Mutating a nanobody against an ArnR1-like winged helix-turn-helix protein

The target was an ArnR1-like winged helix-turn-helix domain-containing protein from Sulfolobales, possibly a single domain of it: MVKCSIEILNAILVAVYDATNGSLSAHVPLEAILRRFPGHLRGDVRRCVKELIKRGLLTLHPTRGSTTYQLTQRGLECATRLIKGEISSIEECY

The starting nanobody, numbered sequentially along its chain, was: QVQLQESGGGLVQAGGSLRLSCTTSGLTVGIMVMSWFRQAPGEEREFVGAIKLFIDGTDYADSVKGRFTISRDNAKNTFYLQMNSLKTEDTAVYYCAAGSGYKIRRQSYYAYWGQGTQVTVSS

Backbone model:
Amino acid sequence: MVKCSIEILNAILVAVYDATNGSLSAHVPLEAILRRFPGHLRGDVRRCVKELIKRGLLTLHPTRGSTTYQLTQRGLECATRLIKGEISSIEECY
Amino acid sequence: QVQLQESGGGLVQAGGSLRLSCTTSGLTVGIMVMSWFRQAPGEEREFVGAIKLFIDGTDYADSVKGRFTISRDNAKNTFYLQMNSLKTEDTAVYYCAAGSGYKIRRQSYYAYWGQGTQVTVSS
């Protein structure tokens, strides 16, 4: 199993921030995340979104029929710092 | 490999409009921003505007705010610079650039550049 690149993880976190409009209460299905990526990267996105949950930057919000994704407080803070250019990688969010 | 190709430059009268295109190939997920820079003869390359990827944010140099607009068409892998109300001081070679972070205003933040397209605004 290929490890997830830091670049894909940074991009997924930012995409969830955008999809939720930076709201801690919003949750989005995987498709909302995927549509922000070109098709050739979507397999990587599907594989790697779980790593952001493992790192505590996203959390699952189960619904009937689908799993949705939601920012944690740390995830929101991390995404905001990336977007402002204060850090270059989620590795700086610990 | 990342490749950028500008097109759409030309000669236009002051007050006119022009749309530049930046066709992209090989963009990696590490590319977080696309921008336009311009360079007039004898001057340093200057920031025109940028579009942040994955979050739909744009930023512009003060000299072009309200006149220039950056947009993208993901289906065509193309970014645009719409230039309205052109002035003679907008005459320059325009460059498309790609950067890996959200620091946007200096040319040193960008690793990938197109060849440039000439825009000439006549009075």

All structures and binding outcomes here came from computational prediction, and none was measured.

The first mutant was L27N/F54K. Binder L27, in CDR1, only grazed target H40, while F54, in CDR2, lay against target A11 and F37. Against the starting design, the pair was predicted to leave a poorer binder. No reliable pose emerged. A charged lysine would plausibly sit badly against alanine and phenylalanine, but the two mutations could not be judged separately.

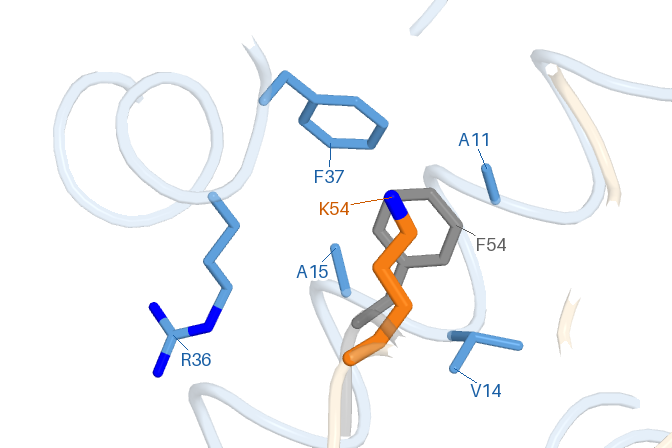
F54K near target A11, V14, A15, R36 and F37, with the old side chain in gray, the new one in orange and target residues in blue. These views use one predicted model apiece and draw its polar contacts as dashes; the text counts only contacts that most of the models share.

F54M, on its own, replaced the ring that met target A11 and F37 with a flexible, still nonpolar chain. It weakened predicted binding, and the complex could not be modelled with confidence. In this background, at least, nonpolar character alone seemed insufficient to stand in for the ring.

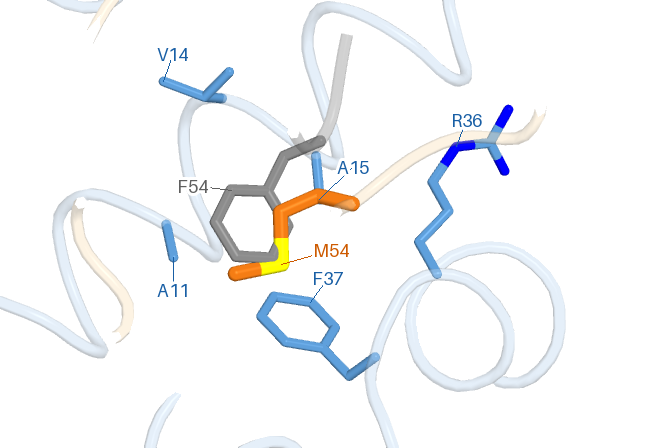
F54M beside target A11, V14, A15, R36 and F37.

V29L/F54N again changed the residue facing target A11 and F37, along with a CDR1 valine nestled among target E7, I8, F37 and L41. Against the starting design, this variant lost heavily on predicted affinity and had no dependable pose. Leucine may have crowded the valine's site, or the polar asparagine may have covered its nonpolar patch poorly, or both.

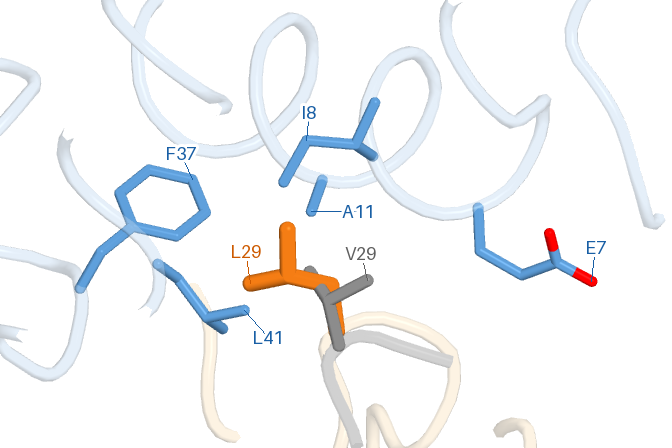
V29L laid onto the earlier design's pose, among target E7, I8, A11, F37 and L41.

Next came G57I, at a CDR2 glycine with no lasting contact to the target. The prediction was enhanced binding, and this mutant became the running best. The isoleucine only brushed target I83, which seemed too little to explain the gain. Replacing a flexible glycine may instead have steadied the loop.

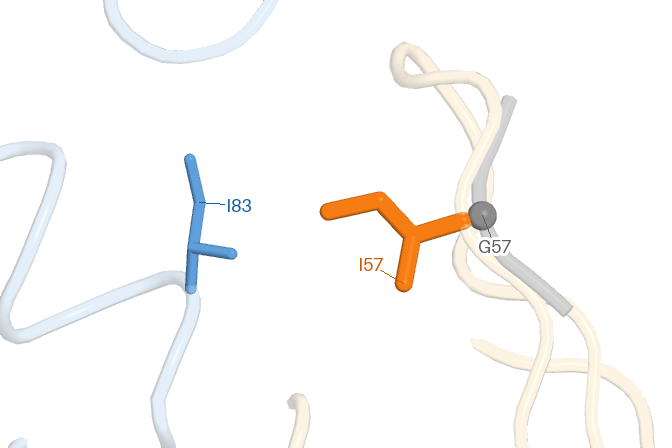
G57I next to target I83.

I55S altered a CDR2 residue that rested on target V14, D18 and I83. With it introduced, the modelled complex was much weaker. The binder could no longer be placed reliably, probably because a small, polar serine offered little to the hydrophobic side chains of V14 and I83.

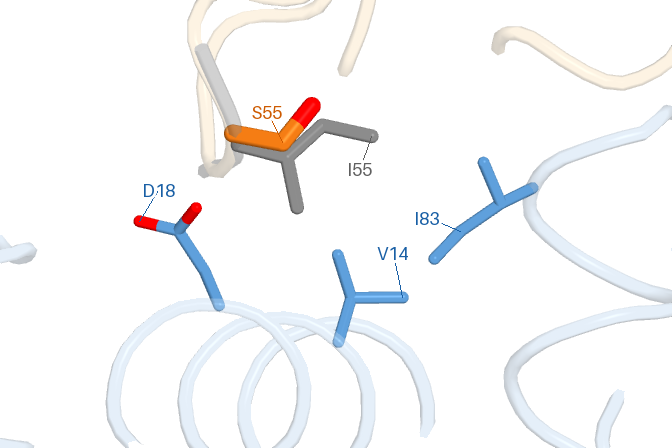
I55S laid onto the earlier design's pose, with target V14, D18 and I83.

As for F54G, which removed the whole side chain from against target A11 and F37, the binder was predicted to end up binding far worse. There was no trustworthy pose. Glycine would be expected both to leave that patch uncovered and to loosen CDR2.

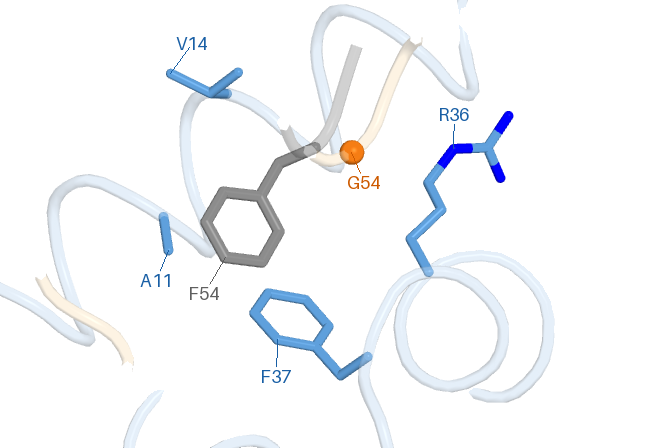
F54G laid onto the earlier design's pose, with target A11, V14, R36 and F37.

Y102S moved to CDR3, where the tyrosine lay across target V14, L82 and I83. Against the running best, it was predicted to leave a much poorer binder, and no convincing complex formed. Serine kept a hydroxyl but lacked the ring, suggesting that the tyrosine's broad face on these aliphatic helix residues was what mattered.

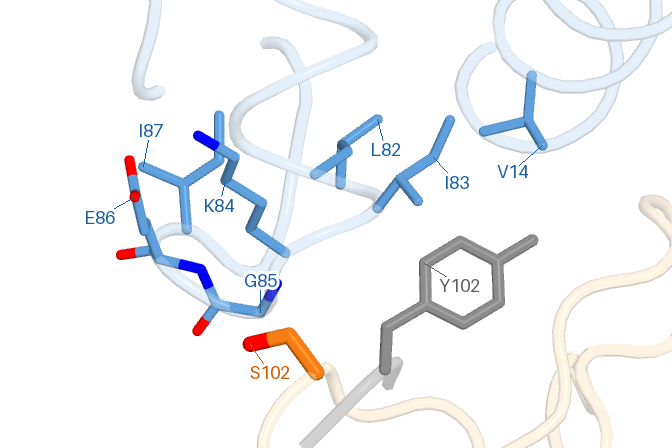
Y102S laid onto the earlier design's pose, near target V14, L82, I83 and the residues running on to I87.

L53W/F54Y enlarged two CDR2 neighbors, a leucine that just reached target V14 and the phenylalanine on target A11 and F37. The combination weakened computed binding. Y54 kept both contacts, while W53 made no consistent contact. The cost could have come from accommodating tryptophan in the loop or from bringing a hydroxyl to a nonpolar patch.

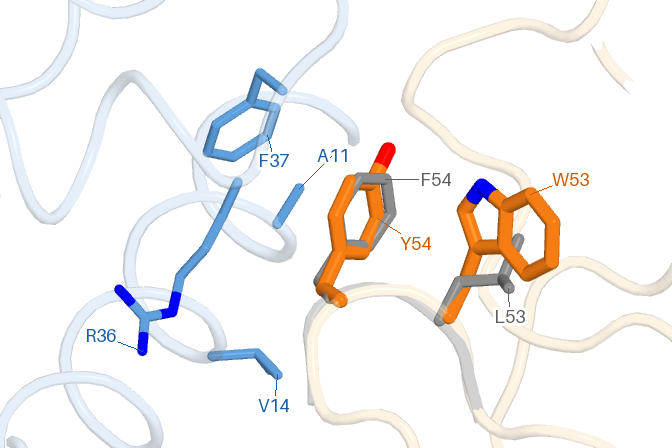
F54Y and L53W with target A11, V14, R36 and F37.

K52S shortened a CDR2 lysine that donated a hydrogen bond to the backbone of target I83. Against the running best, the variant lost by a wide margin on predicted affinity, and its pose was uncertain. I83 lay near the end of a helix, where exposed carbonyls suit a positively charged donor, and serine was probably too short to reach.

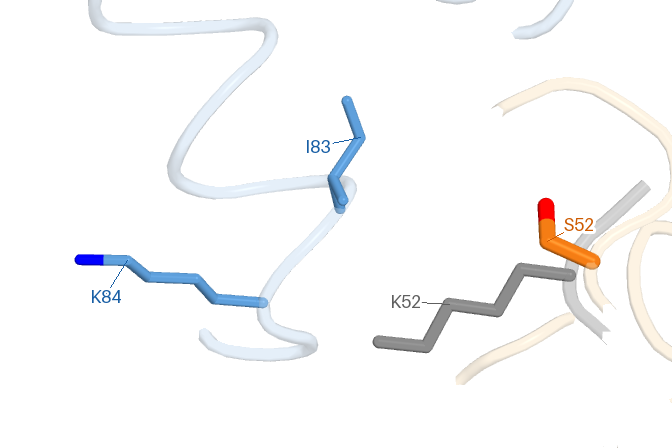
K52S laid onto the earlier design's pose, beside target I83 and K84.

F54Y/Y102T changed both the ring on target A11 and F37 and the ring on target V14, L82 and I83. The prediction was sharply reduced binding, without a credible pose. Since F54Y had kept its contacts in another pairing and Y102S had been damaging alone, the threonine was the likelier cause, though this mutant did not isolate it.

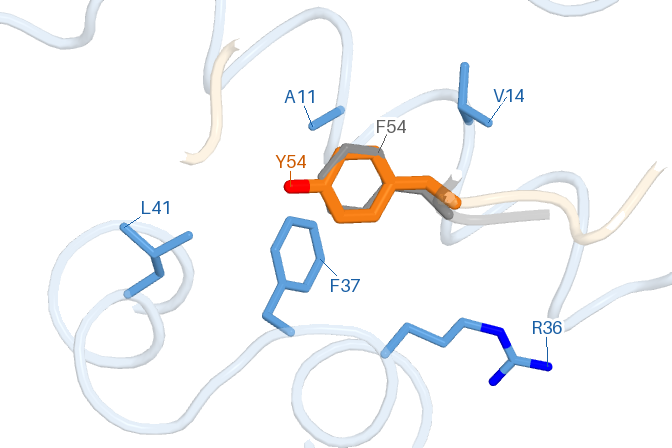
F54Y laid onto the earlier design's pose, with target A11, V14, R36, F37 and L41.

K52Q/I55V combined a change to the lysine bonded to the target I83 backbone with a trim of the isoleucine on target V14, D18 and I83. With both introduced, the modelled complex was far weaker and had no settled arrangement. Glutamine can donate hydrogen bonds but is shorter than lysine and uncharged, so a failure like that of K52S was plausible. The valine's share could not be read from this pair.

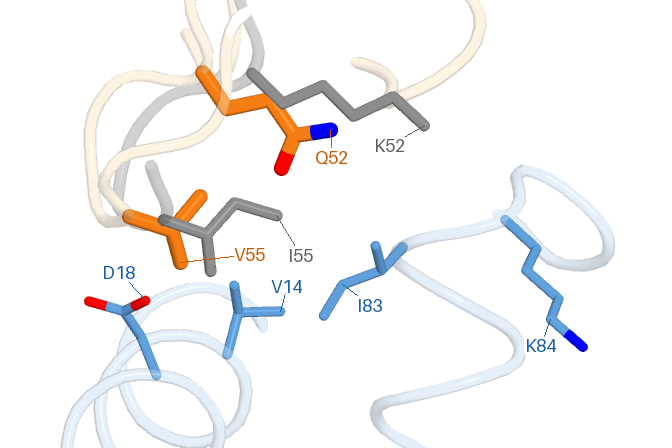
I55V and K52Q with target V14, D18, I83 and K84.

In F54Y/K103Y, tyrosines replaced the phenylalanine on target A11 and F37 and a CDR3 lysine that leaned on target G85. The binder was predicted to end up binding worse. Both new residues kept the same partners, so the contacts did not explain the loss. Every mutant carrying F54Y had fallen behind, but always with a second mutation present.

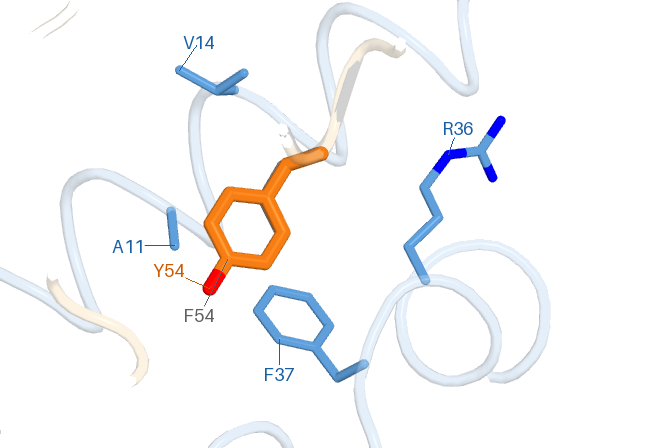
F54Y facing target A11, V14, R36 and F37.

I57D put a negative charge where the isoleucine had lightly touched target I83. Against the running best, it was predicted to leave an essentially unchanged binder, and I57 was retained. The aspartate had no persistent target contact. That two such different side chains did about equally well suggested that the earlier gain owed more to replacing glycine than to touching I83.

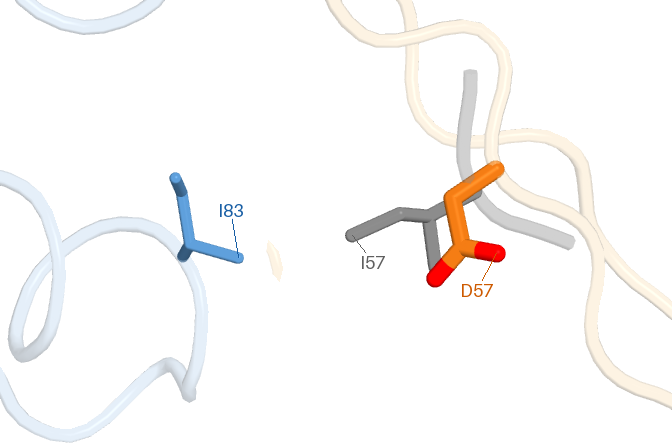
I57D next to target I83.

V29M lengthened the CDR1 valine, which in the running best contacted target E7, I8 and L41. It greatly weakened predicted binding, and no reliable pose was found. Methionine is also hydrophobic, so shape was the likely problem. Together with the mutant carrying V29L, this pointed to a snug site suited to a short, branched side chain.

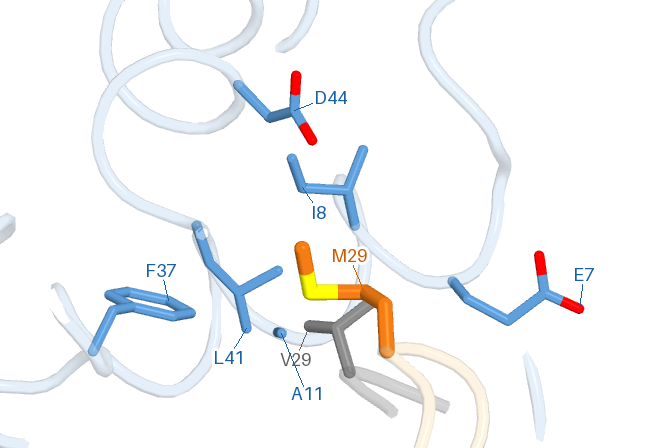
V29M among target E7, I8, A11, F37, L41 and D44.

Y102R exchanged the CDR3 ring on target V14, L82 and I83 for a long, charged side chain. Against the running best, the variant lost badly on computed affinity and could not be positioned with confidence. Length evidently did not make up for the ring. Serine, threonine and arginine all lacked the broad aromatic surface that this hydrophobic patch seemed to require.

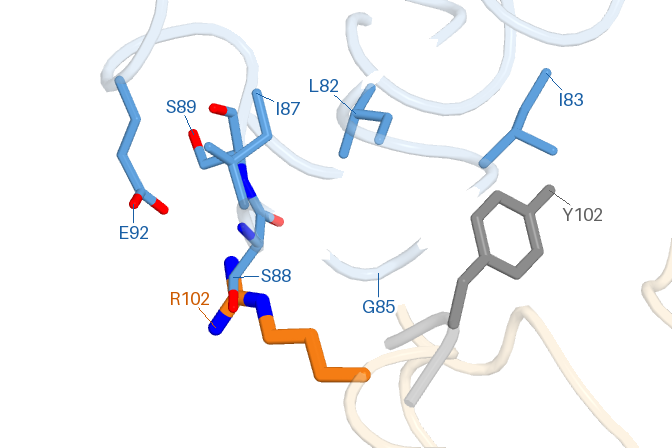
Y102R laid onto the earlier design's pose, near target L82, I83, G85, I87, S88, S89 and E92.

I55V was then tried alone, taking one carbon from the residue on target V14, D18 and I83. The prediction was enhanced binding, and it joined G57I in the running best. Valine kept V14 and I83 but no longer touched D18. Unlike serine, it preserved the nonpolar contact, and it may have spared the aspartate a greasy neighbor. This also pointed to K52Q as the main liability in the earlier pair.

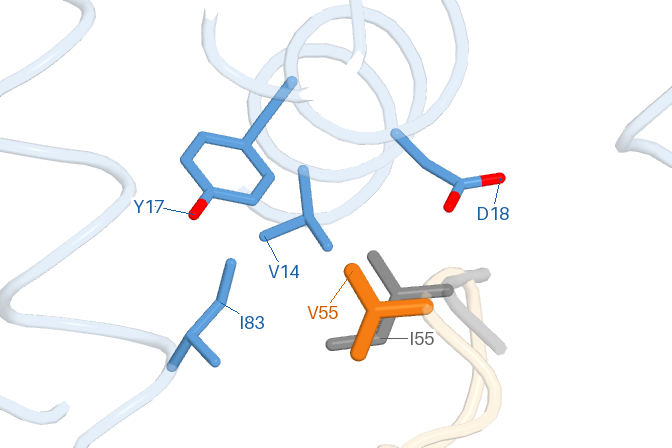
I55V with target V14, Y17, D18 and I83.

M34I/G101S changed a CDR1 methionine and a CDR3 glycine, neither of which held a steady contact with the target. With the two introduced, the modelled complex was tighter, and both were carried forward. I34 remained out of contact, while S101 settled against S88 in a target loop. Serine may have added a small contact or stiffened CDR3 beside Y102, and isoleucine may have helped the nanobody's internal packing, but neither was tested alone.

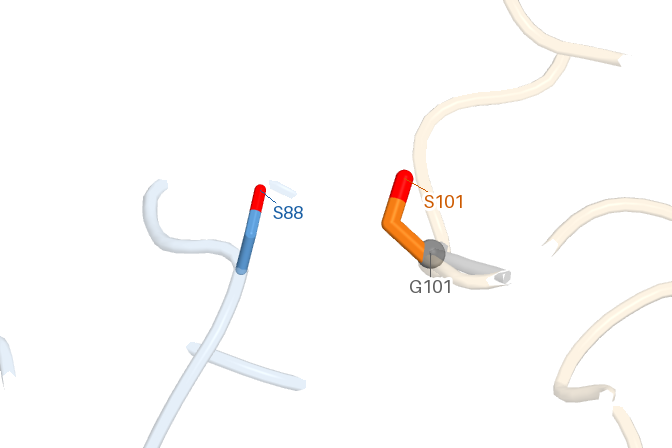
G101S beside target S88.

F54M was revisited on the running best, which now carried M34I/I55V/G57I/G101S and still had its phenylalanine on target A11 and F37. The binder was predicted to end up binding better, and the mutation was kept. Methionine gave up A11, held on to F37 and reached V14, A15 and R36. The same mutation had lowered predicted binding in the starting design, so its value depended on context. Perhaps the changes at nearby positions 55 and 57 let the flexible chain lie differently against the helices.

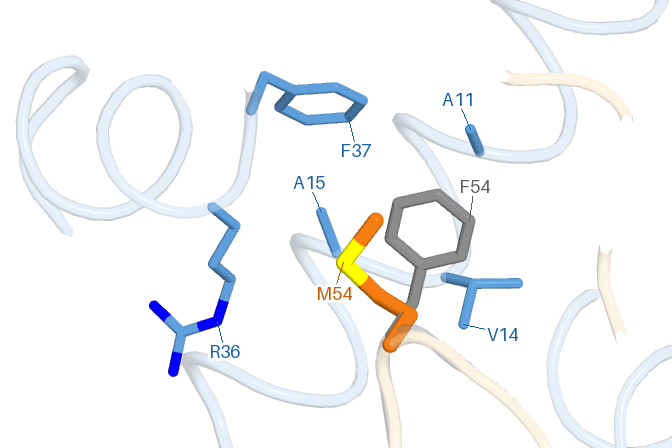
F54M with target A11, V14, A15, R36 and F37.

The best design overall was therefore M34I/F54M/I55V/G57I/G101S, with a confidently modelled interface and far better predicted binding than the start. Its sequence was: QVQLQESGGGLVQAGGSLRLSCTTSGLTVGIMVISWFRQAPGEEREFVGAIKLMVDITDYADSVKGRFTISRDNAKNTFYLQMNSLKTEDTAVYYCAAGSSYKIRRQSYYAYWGQGTQVTVSS

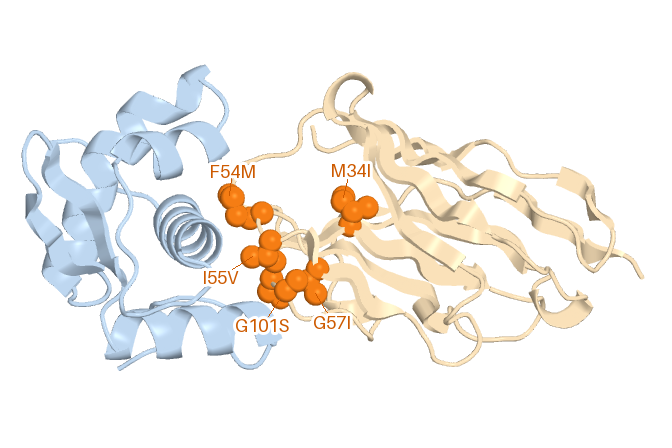
The whole final complex, with the target in pale blue, the binder in pale orange and the side chains that differ from the start as orange spheres.

Taken together, the predictions favored closely fitted nonpolar side chains on a largely helical target surface, supported by one hydrogen bond to its backbone. They favored keeping three binder residues: the compact V29 against target E7, I8, F37 and L41, the long, positive K52 bonded to target I83, and the aromatic Y102 over target V14, L82 and I83. Binder position 54 did best with a sizeable nonpolar residue against target F37, phenylalanine at first and methionine once the other mutations were in place. Position 55 did best with valine, which in the final model contacted only target I83. At the edge, the favored design had S101 on target S88, K103 on target G85 and I34 away from the interface, while position 57 accepted either isoleucine or aspartate in place of glycine.

The predictions argued against longer side chains at binder position 29, shorter neutral ones at 52, serine at 55 and loss of the ring at 102. At 54 they disfavored glycine and, less certainly because these came only in pairs, lysine, asparagine and tyrosine.